Redesigning a minibinder for MraZ

The target was the transcriptional regulator MraZ from Acidobacteriota.

Target sequence: MATRLRGHAEARIDEKGRLKMPSVFKKNLESTYGSTLFVTALTDEYLQIYPVQVWEEIEARVNALGTMNPLKRKFLTRANRCGAEVEMDGQGRVSIKPTQRGQVGIAQDVVLIGCTDHIEMWPSEKITALDGEDDFTAEDFMTLGI

Starting binder: HLSPEQRERRYQKKLLLQRLEPRMIFNMLNLEAAEDKLAAEMKEYAGDEKKQAYIRKRLADFKERSEAVMARLQAKYAAALAAN

Predicted complex (target, then binder):
Amino acid sequence: MATRLRGHAEARIDEKGRLKMPSVFKKNLESTYGSTLFVTALTDEYLQIYPVQVWEEIEARVNALGTMNPLKRKFLTRANRCGAEVEMDGQGRVSIKPTQRGQVGIAQDVVLIGCTDHIEMWPSEKITALDGEDDFTAEDFMTLGI
Amino acid sequence: HLSPEQRERRYQKKLLLQRLEPRMIFNMLNLEAAEDKLAAEMKEYAGDEKKQAYIRKRLADFKERSEAVMARLQAKYAAALAAN
Repeated sequence: MATRLRGHAEARIDEKGRLKMPSVFKKNLESTYGSTLFVTALTDEYLQIYPVQVWEEIEARVNALGTMNPLKRKFLTRANRCGAEVEMDGQGRVSIKPTQRGQVGIAQDVVLIGCTDHIEMWPSEKITALDGEDDFTAEDFMTLGI
Repeated sequence: HLSPEQRERRYQKKLLLQRLEPRMIFNMLNLEAAEDKLAAEMKEYAGDEKKQAYIRKRLADFKERSEAVMARLQAKYAAALAAN
């Protein structure tokens, strides 16, 4: 069974715009997926960090949705306009484009949240929004189909 | 010519729509993945009527739940669009 990305960790963006991947996430990425990542902004709130093969599977599955689905085009256009493929180096550094950081309001301090097969990267000052929202119901999680 | 309160309301509406759009997409992808997986199982157990009946029931249950989640997401989306 593939190792799952779980929990959270504090991290920083350095003066060159590189995220230092916390070791627990770095180990998971390297052992299960590899070092090539796709970083995007599906909302203006935070960045998603996908292993590239996870993103490629999502892309393929979205492209296979019916042609009459207007959300398909909207999703792919935003994900690619706001997205970039990047390599994590051997020390766990990942370059985050200035435009991506500006889009979601990241300066230096971030919180990374593991979401099974990808990571969410939040500006640290937005972390309280996570704690106070009731965005998901039990019904929402039942479609995960485990 | 928007007030600060009106600008904040428009911003929060934008964020809500941005959150809902990928959730609807991923709900559709999860249903399609389940359909594909169970169709492969149906093919693998061709001729085993009891196993096929079990697989069909699991798919129907998953689909019903997925459609319920989609309906809730679509209702939230429509409500957000209607709000001024």

All structures and binding outcomes here came from computation, not measurement.

Step 1 changed S to T at position 3. The variant was predicted to bind just as well as the template (the best design so far, here the starting binder). Neither side chain held a contact from this loop position, and the change was dropped.

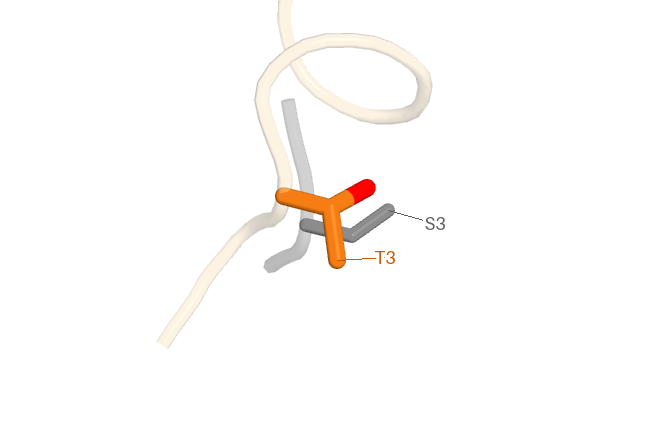
S to T at position 3, with no target residue nearby; close-ups show old side chains gray, new ones orange and target residues blue. Here and below, any dashes link polar atoms that lie close in one sampled model; the text counts only contacts that most of the models share.

Step 2 changed R to F at position 23, N to D at 27 and L to E at 29. Predicted binding was far weaker than the template's, with no reliable pose. In the binder's first helix, R23 had paired with target D135, N27 had grazed T143, and L29 had rested against target R61, V62 and L65. Losing a salt bridge and putting a charge on a largely nonpolar patch could each have contributed.

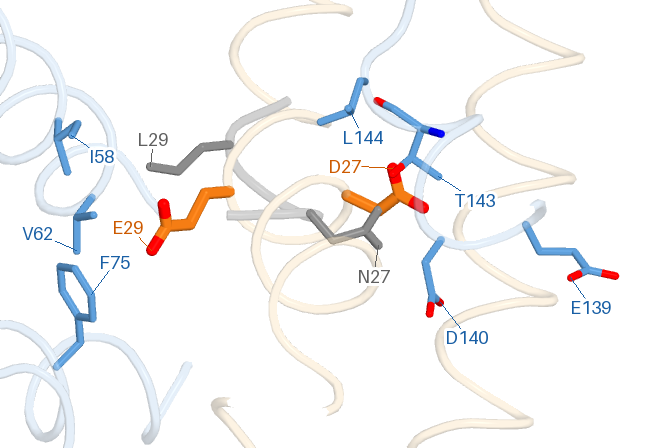
L to E at 29 and N to D at 27, overlaid on the template pose near target I58, V62 and T143.

Step 3 changed I to S at position 25. This made for a far worse binder in the prediction, and the complex became uncertain. Binder I25 had lain against target L71 and F75, and a small, polar serine probably could not cover those hydrophobic side chains.

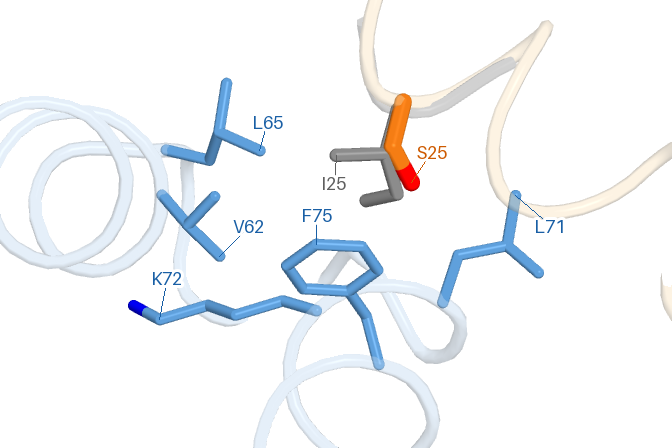
I to S at 25, overlaid on the template pose near target L71 and F75.

Step 4 changed K to H at position 14, R to M at 65 and S to H at 66. These were expected to leave the binder less able to bind. H14 only brushed target D44, where lysine had formed a salt bridge, and binder L29 lost its backbone hydrogen bond to target R61. On the second helix, M65 and H66 made closer contact around target T143, apparently without compensating.

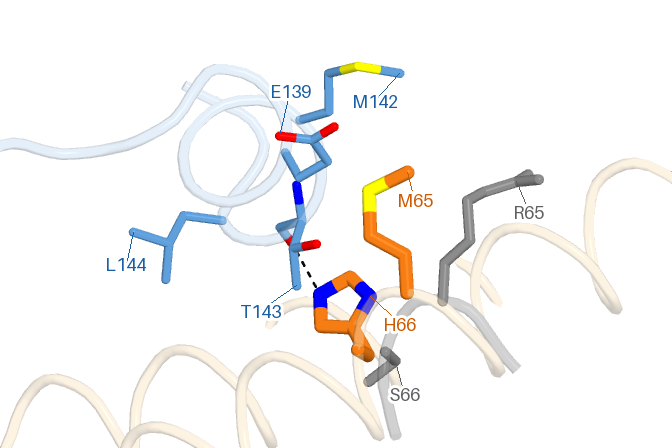
R to M at 65 and S to H at 66, near target M142 and T143.

Step 5 changed K to A at position 14, F to L at 26 and R to V at 65. The variant was modelled as binding far less tightly, without a dependable pose. Alanine could not keep the salt bridge to target D44, and leucine lacked the ring that had met target I58 and F75. R65 had been peripheral, but the effects could not be separated.

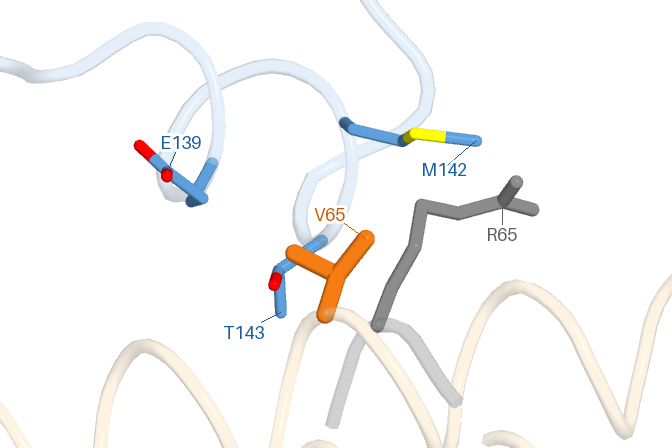
R to V at 65, near target E139, M142 and T143.

Step 6 changed F to A at position 62. Predicted binding was essentially unchanged, so the template stayed. The second helix lost this contact with target T143, and binder L29 lost its backbone hydrogen bond, while binder D36 and K76 gained salt bridges to target R61 and E139. The ring seemed dispensable, perhaps because other contacts adjusted.

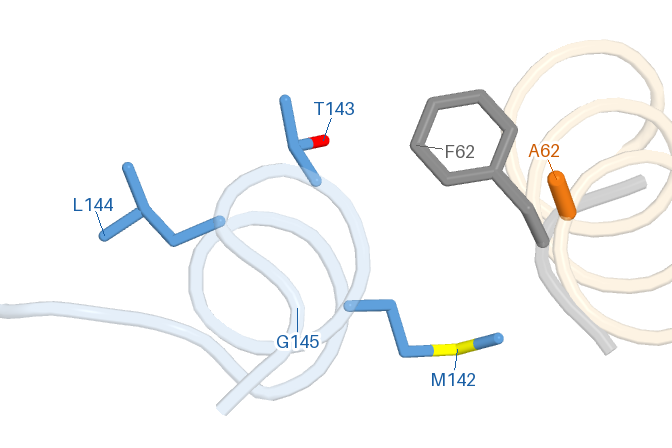
F to A at 62, near target M142, T143 and L144.

Step 7 changed K to L at position 14, I to E at 25 and F to T at 62. The binder was computed to be far less able to bind, and could not be placed with confidence. Given step 3, a carboxylate facing target L71 and F75 was a likely liability, though the salt bridge to target D44 and the ring at 62 were removed too.

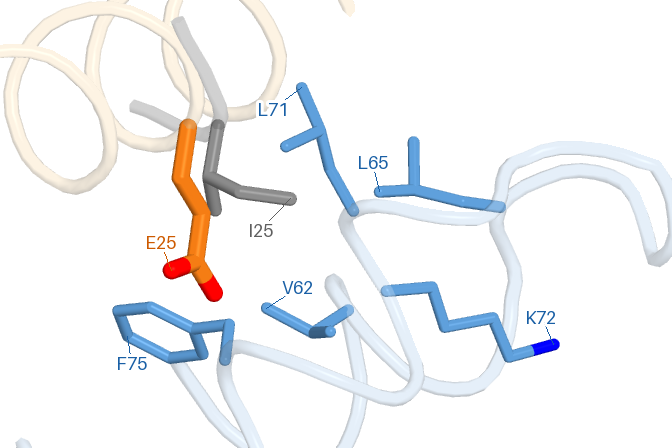
I to E at 25, overlaid on the template pose near target L71 and F75.

Step 8 changed L to I at position 15, R to M at 19 and R to I at 72. Predicted affinity fell below the template's. I15 still touched target E45, but M19 gave up salt bridges to target E45 and E133, and I72 traded one with E139 for packing against T143. Binder Q18 also lost a hydrogen bond to target D44. Despite new polar contacts from binder Y11 and K76, these acidic surfaces appeared to prefer the arginines.

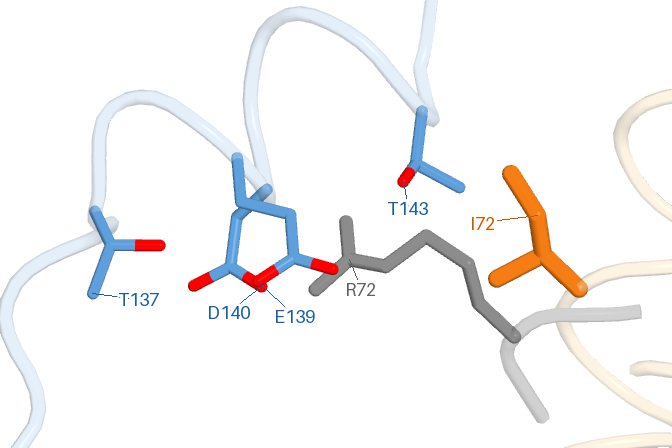
R to I at 72, near target E139, D140 and T143.

Step 9 changed M to Q at position 28, E to S at 32 and I to V at 55. The result was an equivalent binder by prediction, and it was not kept. Q28 stayed against target L65 and hydrogen-bonded to N69, while V55 made no lasting contact. S32 hydrogen-bonded to target R61, which also gained binder D36 as a partner but lost the backbone bond from L29. The exchanges seemed to balance.

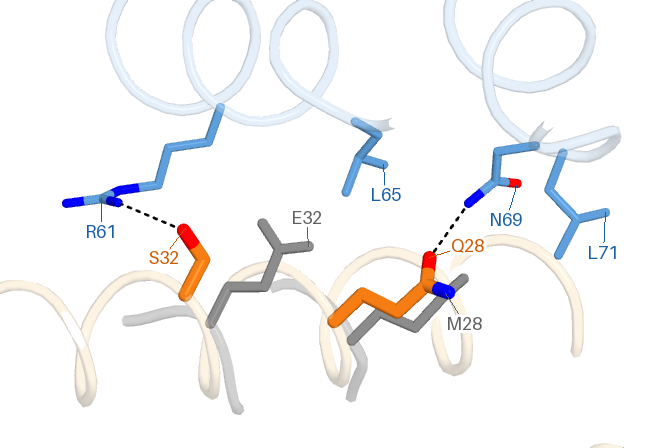
M to Q at 28 and E to S at 32, near target R61, L65 and N69.

Step 10 changed Q to N at position 18, E to K at 32 and R to Q at 58. Binding was expected to be much poorer, and no convincing pose emerged. Binder Q18 had leaned on target T43 and hydrogen-bonded to D44's backbone and side chain, which the shorter asparagine may not have reached. Lysine at 32 might also have repelled target R61. Binder R58 had held no contact.

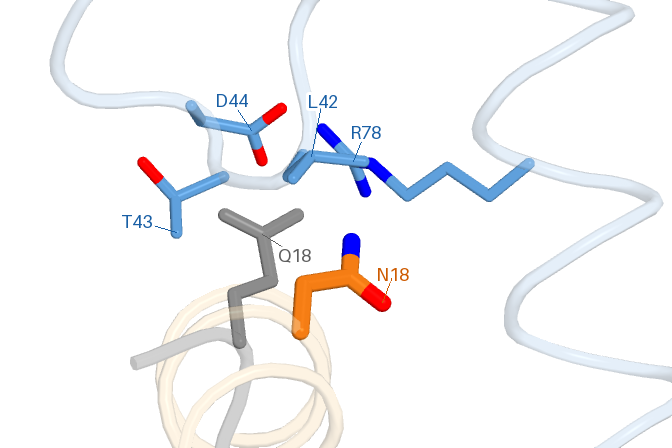
Q to N at 18, near target T43 and D44.

Step 11 changed F to M at position 26, M to Q at 28 and A to S at 83. The variant was predicted to bind far less tightly, its placement unresolved. Q28 had been tolerated in step 9 and position 83 lay in a loop without target contacts, so suspicion fell on replacing the ring against target I58 and F75 with flexible methionine.

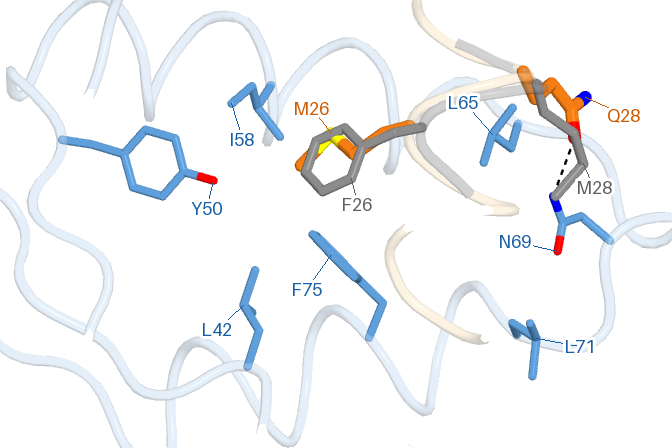
F to M at 26 and M to Q at 28, near target I58, L65, N69 and F75.

Step 12 changed N to V at position 30. This gave a far worse binder computationally, with no trustworthy pose. Binder N30 had only skimmed target R61 and L144, so its contacts did not explain the loss. A beta-branched side chain may have suited this part of the helix poorly.

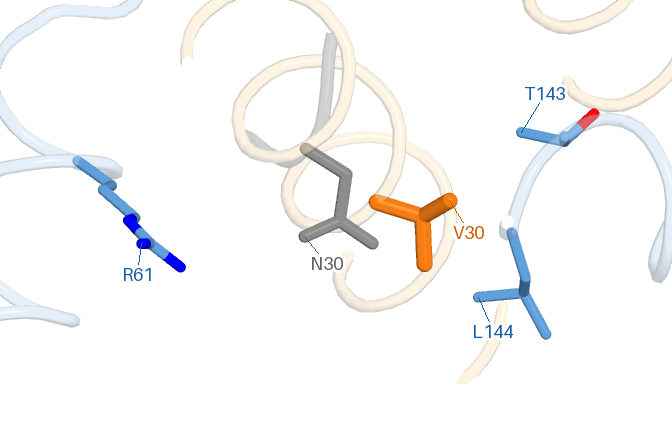
N to V at 30, near target R61, T143 and L144.

Step 13 changed E to S at position 32, A to K at 33 and Y to D at 54. These were predicted to leave the binder better able to bind, and all were carried into a new template. S32 hydrogen-bonded to target R61, K33 lay against that arginine, and binder D36 formed a salt bridge to it. Binder L29 lost its backbone bond but reached target I58, while D54 had no stable contact. Fuller engagement of R61 plausibly helped, although S32 and the D36 bridge had appeared in step 9 without a gain, and no change was isolated.

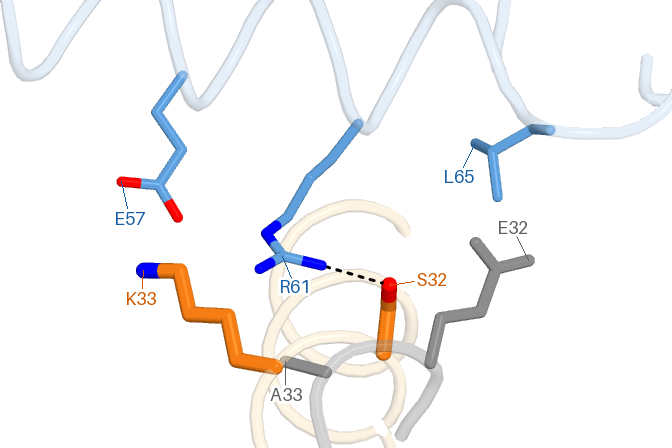
E to S at 32 and A to K at 33, near target E57, R61 and L65.

Step 14 changed F to L at position 26. Modelled binding was far weaker than the new template's, and the pose became unreliable. Binder F26 had contacted target L42, I58 and F75. Hydrophobicity alone seemed insufficient, and the ring's size and flat shape probably mattered, consistent with steps 5 and 11.

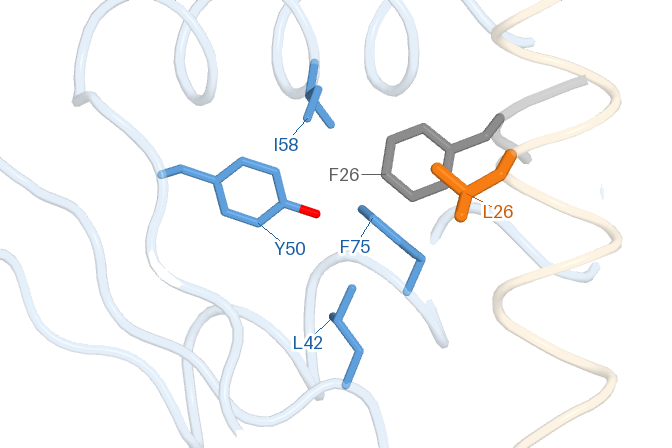
F to L at 26, near target L42, Y50, I58 and F75.

Step 15 changed E to N at position 21, L to K at 29 and R to L at 72. The prediction was a much worse binder with no settled pose. Binder E21 had paired with target K74, L29 had nestled among target I58, R61 and V62, and R72 had hydrogen-bonded to target T137. As in step 2, a charge at 29 was suspect but untested alone.

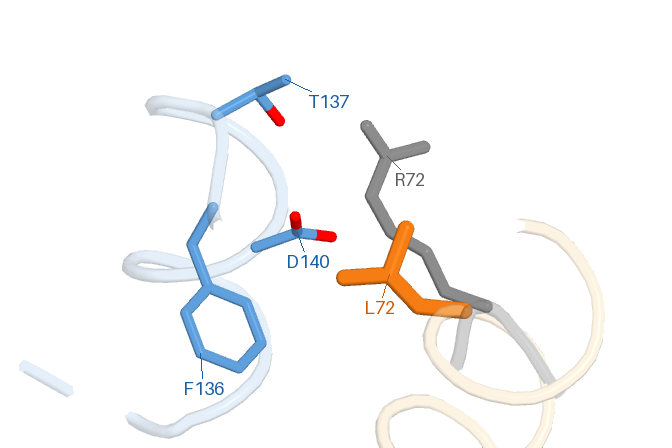
R to L at 72, overlaid on the template pose near target F136, T137 and D140.

Step 16 changed I to S at position 25, now on the updated template. The variant was again expected to be far less able to bind, and its pose was uncertain. The added contacts around target R61 apparently could not replace isoleucine's packing against target L71 and F75.

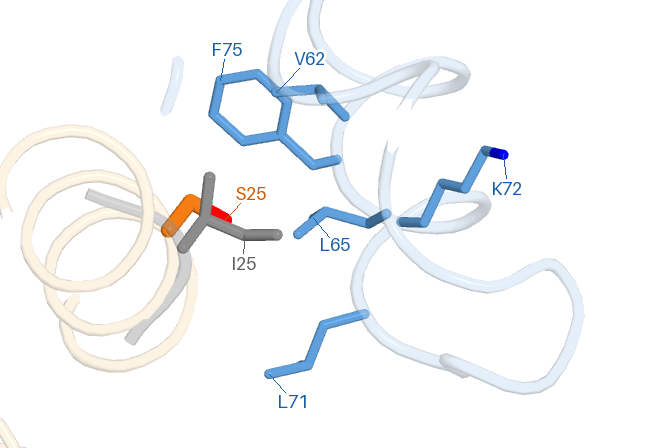
I to S at 25, overlaid on the template pose near target L65, L71 and F75.

Step 17 changed P to I at position 22. The variant was predicted to bind more tightly and became the template. I22 met target L42 and F75, as proline had, while binder L15 gained contact with target D44 and L29 lost touch with I58. Isoleucine may have filled the hydrophobic site better, or steadied the helix by restoring the backbone NH that proline lacks.

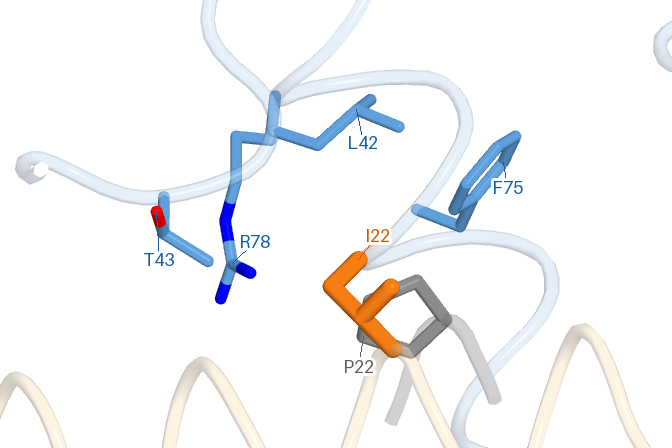
P to I at 22, near target L42, T43, F75 and R78.

Step 18 changed E to D at position 21, R to P at 23 and L to A at 29. Together they made for a far worse predicted binder. D21 kept the salt bridge to target K74 but lost the one to R78. P23 gave up arginine's contacts with target D134 and D140, and may have distorted the helix. A29 no longer reached target V62. Binder I22 also slipped off target F75, and Q18 and S32 lost hydrogen bonds, suggesting a broad loosening that extra packing by I25 did not offset.

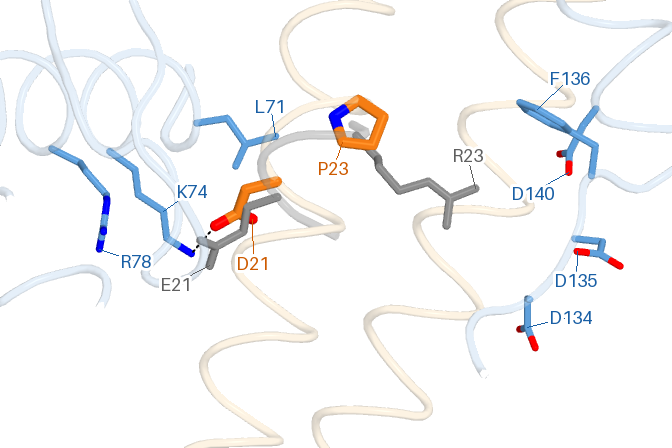
E to D at 21 and R to P at 23, near target K74, R78, D134 and D140.

Step 19 changed Q to E at position 18, I to A at 25 and S to E at 32. The binder was computed to be far less able to bind, with no credible pose. Glutamate at 18 replaced a hydrogen-bond donor with a negative charge beside target D44, alanine offered little to target L71 and F75, and the serine bonded to target R61 was gone. Their separate effects were unknown.

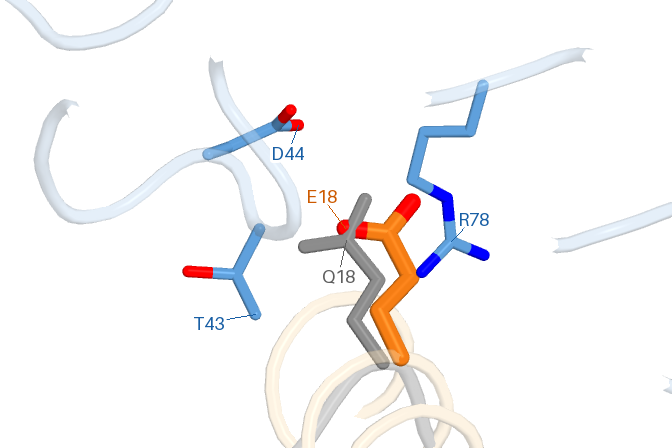
Q to E at 18, overlaid on the template pose near target T43, D44 and R78.

The best design was the template from step 17, carrying I22, S32, K33 and D54. It had a confidently modelled interface and was predicted to bind far better than the start.

Final binder: HLSPEQRERRYQKKLLLQRLEIRMIFNMLNLSKAEDKLAAEMKEYAGDEKKQADIRKRLADFKERSEAVMARLQAKYAAALAAN

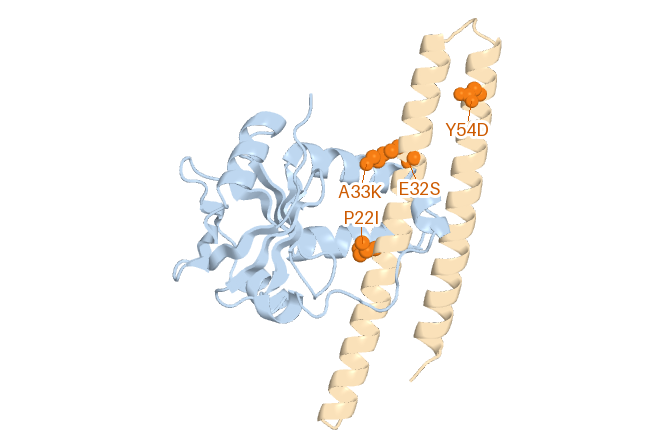
The whole final complex, with the target pale blue, the binder pale orange and side chains that differ from the start as orange spheres.

The predictions favored a binder whose first helix laid a hydrophobic face around target F75. The clearest preferences were isoleucine at binder position 22 against target L42 and F75, isoleucine at 25 against L71 and F75, and phenylalanine at 26 against L42, I58 and F75. Binder M24, M28 and L29 extended that face across target L71, L65 and V62.

Around it, the predictions favored complementary polar groups, though this evidence came from combined changes. Binder K14, Q18 and R19 served target D44 and E45, E21 paired with target K74 and R78, and R23 met target D134 and D140. Binder S32, K33 and D36 surrounded target R61, while positions 3 and 62 tolerated the changes tried there alone.

The changes to avoid, by these predictions, were small or polar residues at 25, loss of the ring at 26 and valine at 30. More tentatively, they disfavored charged or small residues at 29, proline within the binding helix, and giving up the salt bridges and hydrogen bonds that flanked the hydrophobic face.